The surface of large ribosomal subunit protein bL21 covered by this nanobody is made mostly of β-strands and a loop between them, with hydrophobic side chains lying among charged ones.

The bacterial target has the sequence: MYAIVETGGMQFKVFPRHIIRVPKLDVEEGKRINLEKVLLLQDGKKTLIGSPEVKGAKVIAEVLSHGKEGKVVVFKMKKRKNYRRKRGHRQSYTDLLIKEVLGPKKT

The starting nanobody has the sequence: QVQLQESGGGLVQAGGSLRLSCAASGNLGSNNYMGWYRQAPGKEREFVAGILRSGITSYADSVKGRFTISRDNAKNTVYLQMNSLKPEDTAVYYCAVDLSRYYGAVGELEYWGQGTQVTVSS

This is the structural model for those sequences.
Amino acid sequence: MYAIVETGGMQFKVFPRHIIRVPKLDVEEGKRINLEKVLLLQDGKKTLIGSPEVKGAKVIAEVLSHGKEGKVVVFKMKKRKNYRRKRGHRQSYTDLLIKEVLGPKKT
Amino acid sequence: QVQLQESGGGLVQAGGSLRLSCAASGNLGSNNYMGWYRQAPGKEREFVAGILRSGITSYADSVKGRFTISRDNAKNTVYLQMNSLKPEDTAVYYCAVDLSRYYGAVGELEYWGQGTQVTVSS
Repeated sequence: MYAIVETGGMQFKVFPRHIIRVPKLDVEEGKRINLEKVLLLQDGKKTLIGSPEVKGAKVIAEVLSHGKEGKVVVFKMKKRKNYRRKRGHRQSYTDLLIKEVLGPKKT
Repeated sequence: QVQLQESGGGLVQAGGSLRLSCAASGNLGSNNYMGWYRQAPGKEREFVAGILRSGITSYADSVKGRFTISRDNAKNTVYLQMNSLKPEDTAVYYCAVDLSRYYGAVGELEYWGQGTQVTVSS
């Protein structure tokens, strides 16, 4: 079973126990979150396609860590003079462990 | 471009061990995910284990406690130590690398090896 979820303006293919890296979420490490913008869900034989979202589907994830791309900012830490104005934008990210991929409930 | 080469597969009896290696050629940069996946005949490819450059790991439930993923960042190599092997572990094992700024994004390029066969006899 897998899903396509949208977060941070991007789409991700997710499986249970998969690790994804998404645009930063303001959630503490170790906390669980729901990724509710499920665009597609595949349960092995059946594909549910959202219009635009699959209602009742969700993906449960755990926040593993946060960071910024380009962690090799050693030159900034070494205080090279007058480089503050040439900074590249470092994009913050969140690493998520996918715990569960859940389809809509059925009785 | 990145090229991946798996090695260490083979035939082993149940209860035995194998160690898979996957060497990546080319520039991986500072942000990458490396993982192992497997596909048995007639089944979909499934996740086995993954590891971030930071050393954070995750395992499929079916292999947790038996398999250990590790990486050598200086050599751009990922390993899978497979202990207590079962016939159910028989599959082609694939190494994968994701170099994207955000891992697992749809439409991002992923690099896959050609696979190495692991066969576990009862």

Nothing here was made or tested in a laboratory, so every structure and binding effect is a prediction. Residues are numbered sequentially along each chain, without an antibody numbering scheme.

At the outset, the nanobody's CDR3 lies along target residues 10–13 and 20–23, while CDR2 and the framework meet Arg17, His18 and Ile19. Each step changes the nanobody and is compared with the parent, the best design so far.

## Step 1

S58E, Y103W and V106A together give a large predicted loss. In the parent, Ser58 hydrogen-bonds to the backbone of target Arg17, Tyr103 bonds to target Arg21, and Val106 packs against target Ile4 and residues 11–13. The variant has no reliable binding pose, and with three contact sites altered, no single change can be blamed.

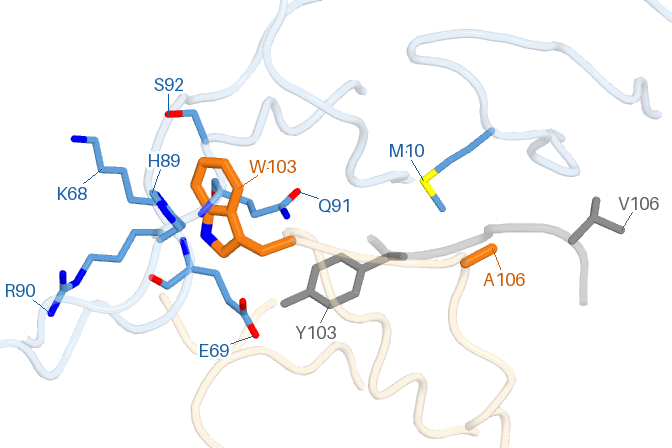
Y103W and V106A, overlaid on the parent's pose near target Met10, Glu69 and Gln91, with old side chains gray, new ones orange and target residues blue. Only one of the repeated predictions is pictured each time, with dashes for its possible hydrogen bonds; only those that persist from model to model count as bonds in the text.

## Step 2

With N31S, S58T and Y102L, the design is far inferior by the score and cannot be placed confidently. The parent's Tyr102 rests against target Met10, Phe12, Arg21, Val22, Pro23 and Tyr93. Leucine may cover this patch poorly, though Ser58 is also replaced, as is the peripheral Asn31.

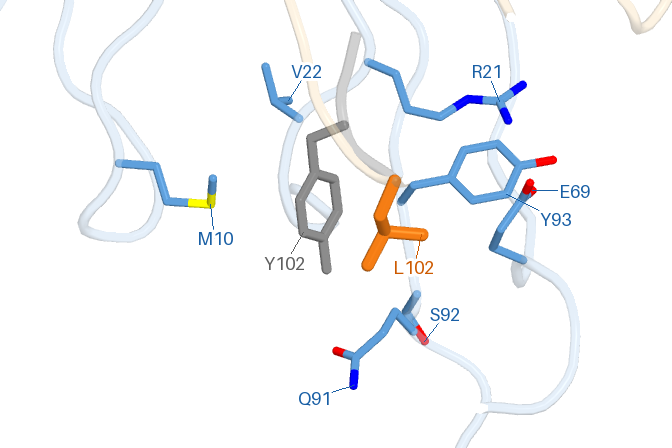
Y102L beside target Met10, Arg21, Val22 and Tyr93.

## Step 3

A large predicted loss follows I56T, S58G and G104S, and the pose becomes uncertain. The parent's Ile56 only grazes the target, so the likelier causes are removing the Ser58 side chain or adding one at Gly104, whose backbone bonds to that of target Lys13.

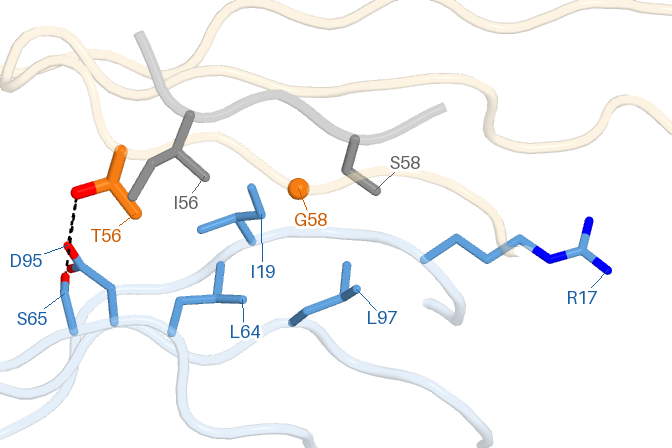
I56T and S58G near target Arg17, Ile19 and Leu64.

## Step 4

S58Y alone brings a large predicted loss, with no dependable pose. Serine fits against target Ile19 while bonding to the Arg17 backbone. Tyrosine also has a hydroxyl, but carries it on a long ring that probably cannot fit the same space.

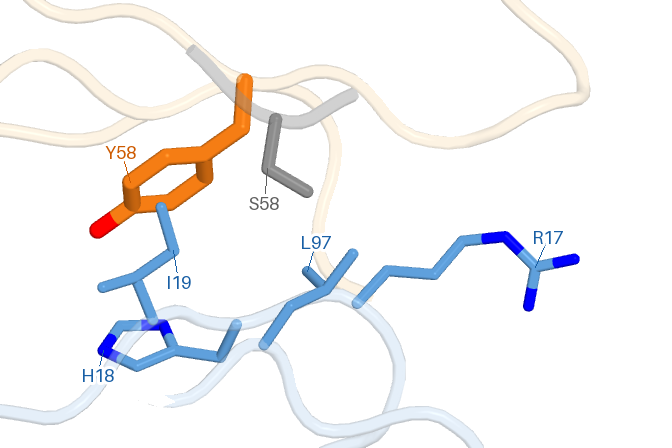
S58Y beside target Arg17, His18 and Ile19.

## Step 5

The single change G104I is far inferior by the score and leaves the binding mode unresolved. Gly104 pairs backbone to backbone with target Lys13. Such a close approach may leave no room for a side chain, or may need a conformation that glycine adopts most easily.

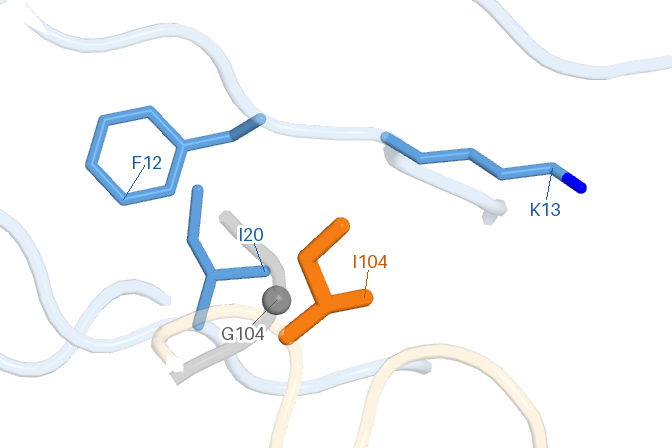
G104I near target Phe12, Lys13 and Ile20.

## Step 6

Combining I56V, S58L and Y59L produces a large predicted loss and no trustworthy pose. The parent's Ile56 and Tyr59 make only glancing contacts. Suspicion therefore falls on Leu58, whose side chain cannot reproduce serine's hydrogen bond to target Arg17.

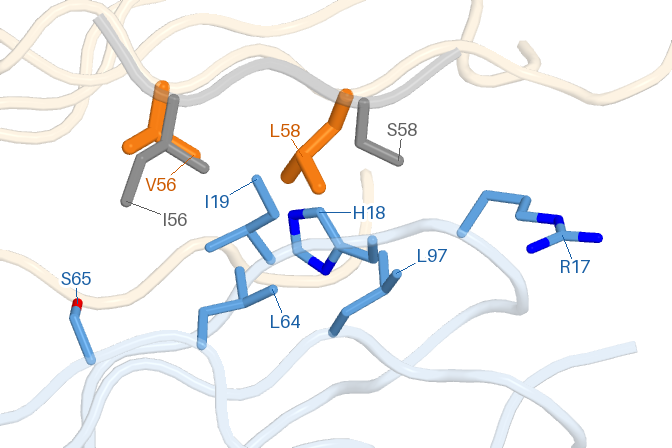
S58L and I56V, overlaid on the parent's pose near target Arg17, Ile19 and Leu64.

## Step 7

Y33F, L52V and Y102L make the design inferior by the score, again without a clear pose. In the parent, Tyr33 skims target His18 and Leu52 packs on target Ile19 and Asp95. Shortening residue 52 and removing the ring at 102 could each reduce packing.

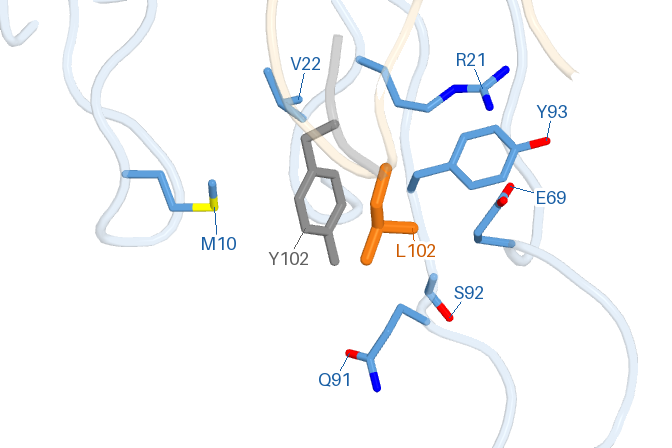
Y102L near target Met10, Val22, Gln91 and Tyr93.

## Step 8

For T57L, S58D and Y103D, the predicted loss is large and no convincing complex forms. The parent's Thr57 only brushes target Ile19, but Ser58 and Tyr103 bond to target Arg17 and Arg21. Aspartates might seem suited to those arginines, yet opposite charge evidently does not suffice in this combination.

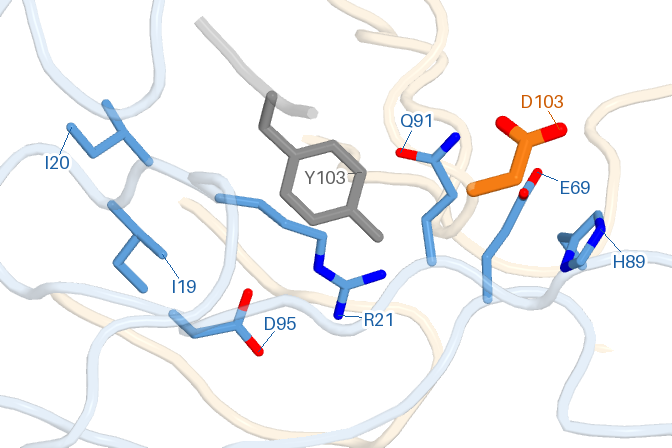
Y103D, overlaid on the parent's pose near target Ile19, Arg21 and Asp95.

## Step 9

Y59H yields a predicted gain and is carried forward. Histidine, like the tyrosine before it, makes only slight contact with target Arg17, while the nanobody's Asp61 now packs against that arginine. The smaller ring may let its neighbours settle, though the contacts explain little.

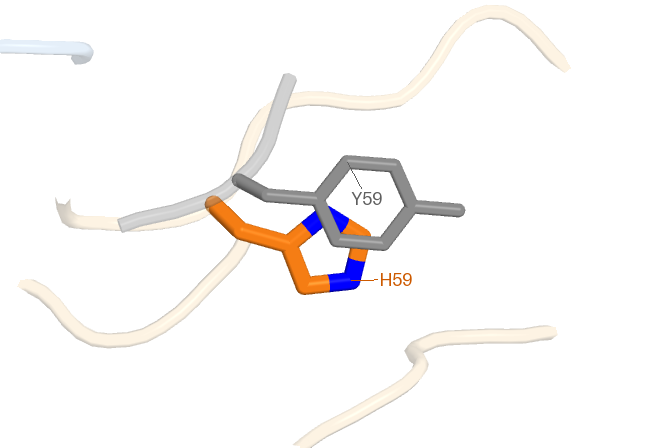
Y59H, with no target residue close enough to be drawn.

## Step 10

The design with T57A, Y102F and Y103V is superior by the score and becomes the parent. Phe102 keeps the hydrophobic packing of tyrosine while giving up a hydrogen bond to target Gln91. Val103 loses the side-chain bonds to target Arg21 and Asp95 but preserves backbone pairing with Arg21, suggesting that those side-chain bonds are dispensable.

Ala57 remains marginal. Elsewhere, the nanobody's Asn31 gains a bond to target Glu69, and its Phe47 leaves target His18. Credit cannot be divided among the changes from this step alone.

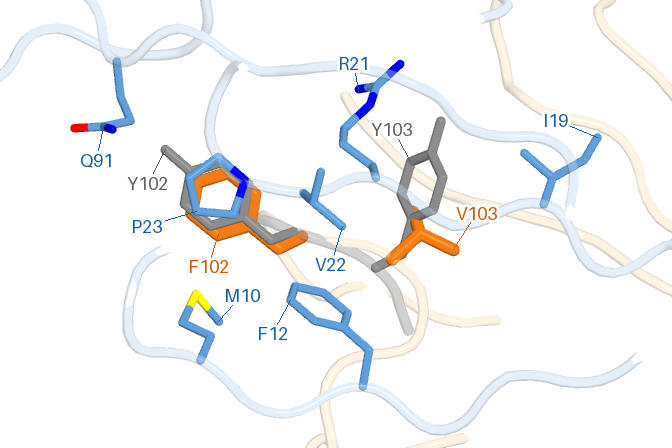
Y102F and Y103V among target Met10, Phe12, Arg21 and Pro23.

## Step 11

G29P, L52M and L99Q deliver a predicted gain, and all three are kept. Residues 29 and 99 make no steady target contact before or after. Met52 retains packing on target Ile19 and exchanges Asp95 for Arg21, whose aliphatic stem may suit a flexible, nonpolar partner.

The nanobody's Asn32 takes over the bond to target Glu69 from Asn31, while Tyr33 and Tyr37 gain packing on target His18 and Phe15, respectively. Any of the three changes could contribute.

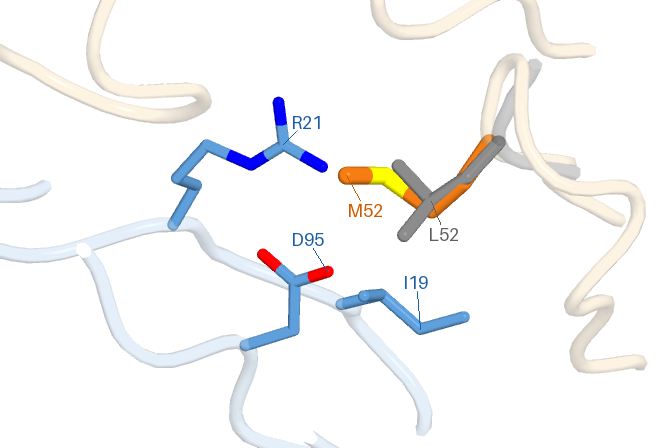
L52M beside target Ile19, Arg21 and Asp95.

## Step 12

Y33F, S58E and F102A cause a large predicted loss, leaving no credible pose. Alanine cannot cover the patch that Phe102 occupies, and glutamate displaces a serine now bonded to target Arg17 at both backbone and side chain. Tyr33's packing on target His18 may also suffer.

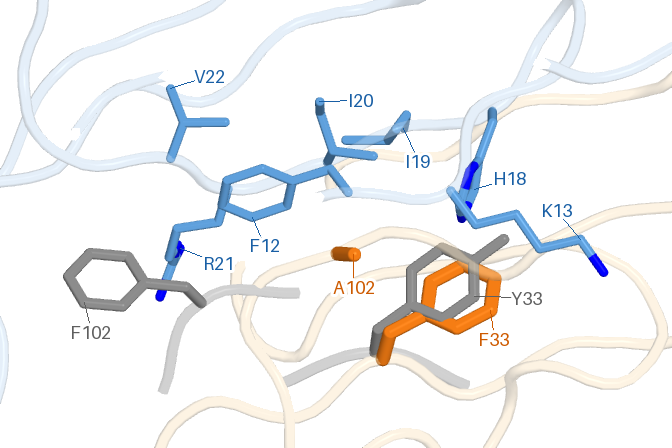
F102A and Y33F, overlaid on the parent's pose near target Phe12, His18 and Val22.

## Step 13

With N32Q, F102V and G104I, the variant is far inferior by the score and has no settled pose. G104I was damaging alone in step 5 and may be enough here. Losing the Phe102 ring, or disturbing Asn32's bond to target Glu69, could add to the harm.

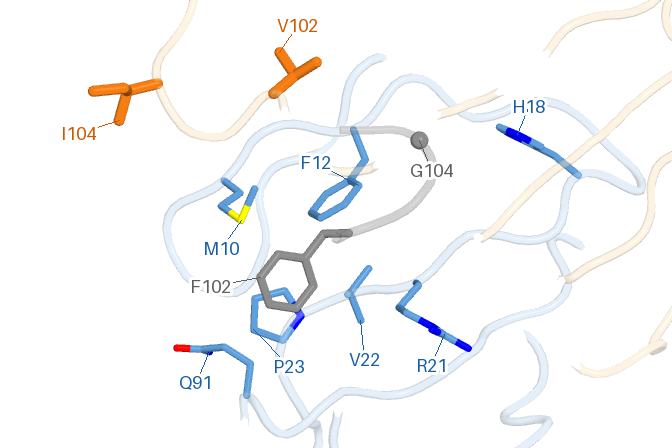
F102V and G104I, overlaid on the parent's pose near target Met10, Phe12 and Val22.

## Step 14

E110I leaves the score essentially unchanged, so the parent stays. Neither side chain touches the target consistently. The nanobody's Ile56 gains packing on target Leu64 and its Phe102 loses target Tyr93, with no net predicted benefit.

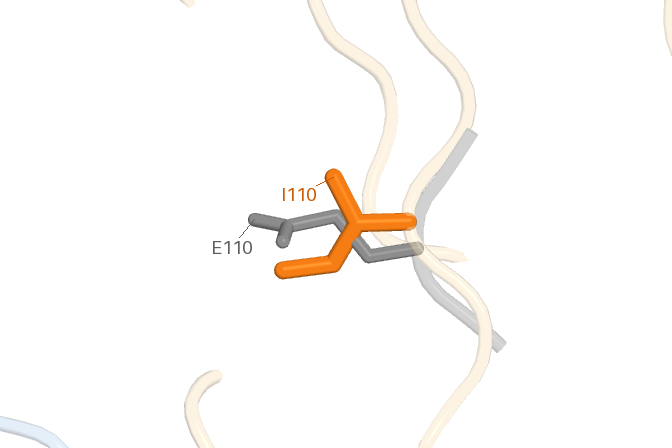
E110I, with no target residue near enough to show.

## Step 15

Restoring tyrosine through F102Y gives a predicted loss. The ring keeps most of its packing but loses target Tyr93, and the earlier bond to target Gln91 does not return. The nanobody's Asp61 gains a salt bridge to target Arg17, while Ser58 loses its bond to that side chain. In this parent, the hydrophobic patch appears to prefer a ring without a hydroxyl.

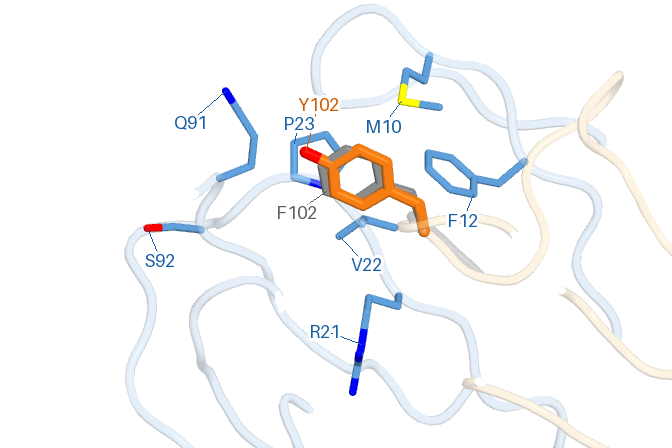
F102Y among target Met10, Phe12, Val22 and Gln91.

## Step 16

S54D makes no appreciable difference to the score and is not kept. The serine has no steady target contact, and the aspartate brings a like charge near target Asp95. Any repulsion seems weak, perhaps because the site is exposed to solvent.

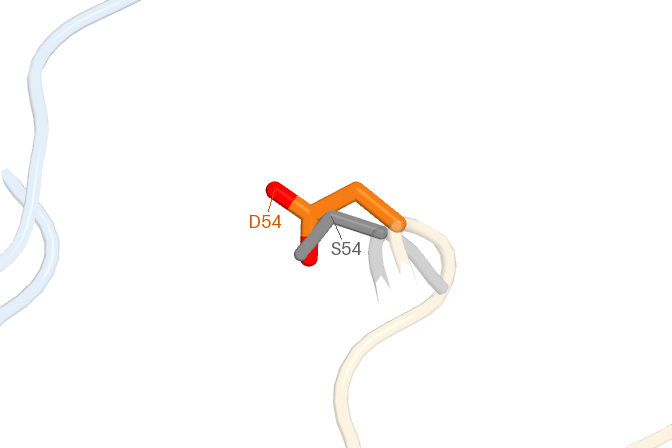
S54D, with no target residue close enough to appear.

## Step 17

A large predicted loss accompanies A57G, R101Q and G104S, and the pose is indeterminate. The parent's Ala57 scarcely meets target Ile19, while Arg101 packs on target Gln91. As in step 3, even serine may be too much at 104, although neither step isolates it.

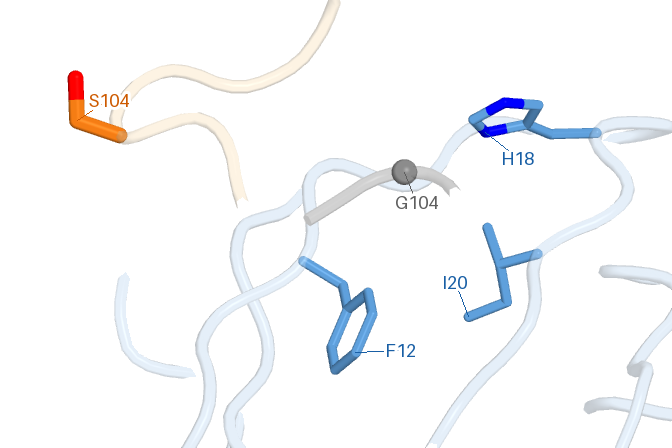
G104S, overlaid on the parent's pose near target Phe12, His18 and Ile20.

## Step 18

V103F is far inferior by the score. Like valine in this parent, phenylalanine packs on target Ile20 and Arg21 and keeps the backbone bond. Elsewhere, the nanobody loses its bond to target Glu69 and its packing on Phe15, while gaining contacts with His18, Ile19 and Asp95. The ring may shift the interface without the compensating bonds that tyrosine's hydroxyl once made, though local contacts do not explain so large a loss.

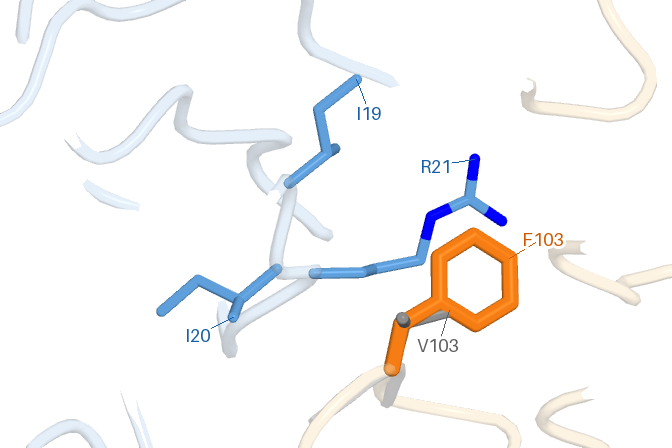
V103F beside target Ile19, Ile20 and Arg21.

## Step 19

Y33V, H59Q and G104F result in a large predicted loss, with no well-defined pose. In the parent, Tyr33 packs on target His18 and the His59 backbone bonds to target Arg17. Both contacts could be disturbed, but a bulky ring replacing Gly104 is the likeliest cause.

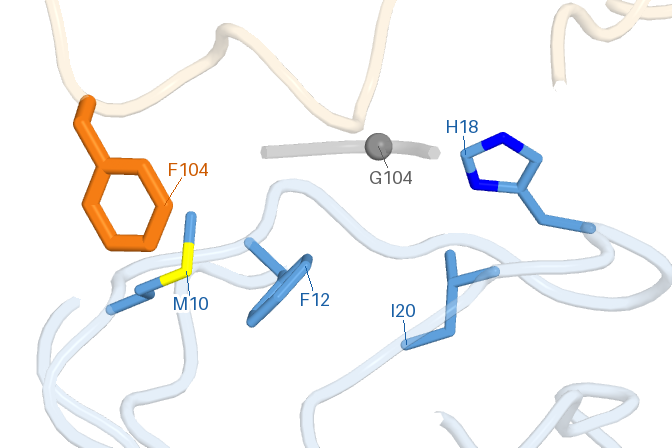
G104F, overlaid on the parent's pose near target Phe12, His18 and Ile20.

## The resulting interface

The best design is that of step 11, carrying G29P, L52M, T57A, Y59H, L99Q, Y102F and Y103V. It shows a large predicted gain over the start and has a confidently modelled interface.

Its sequence is: QVQLQESGGGLVQAGGSLRLSCAASGNLPSNNYMGWYRQAPGKEREFVAGIMRSGIASHADSVKGRFTISRDNAKNTVYLQMNSLKPEDTAVYYCAVDQSRFVGAVGELEYWGQGTQVTVSS

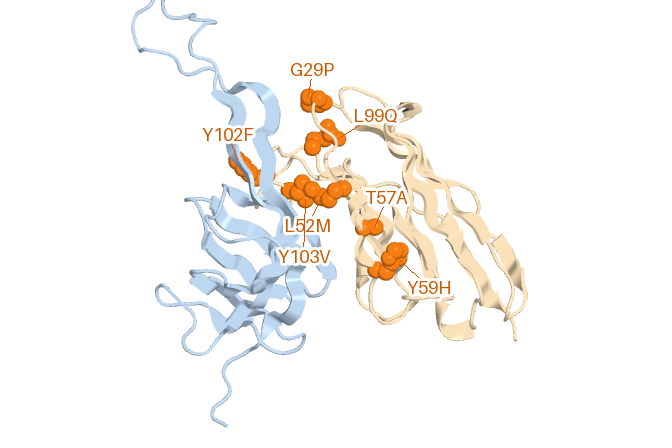
The final complex, with the target pale blue, the nanobody pale orange and side chains that differ from the start as orange spheres.

The predictions favor a CDR3 that pairs its backbone with the target's strands: Val103 with target Arg21, Gly104 with Lys13 and Val106 with Gln11. They favor an aromatic ring at 102, preferably phenylalanine, on the patch around target Met10, Phe12, Val22 and Pro23, followed by compact valine at 103 and glycine at 104. In CDR2, they favor the small, hydrogen-bonding Ser58 against target Arg17, with histidine at 59. Met52 on target Ile19 and Arg21, and Asn32 on target Glu69, support this arrangement, although their separate value is untested.

The changes to avoid are replacements of Ser58 or Gly104, removal of the ring at 102, and phenylalanine at 103. Every variant with one of these is predicted to be inferior, with the firmest evidence coming from the single changes S58Y, G104I and V103F.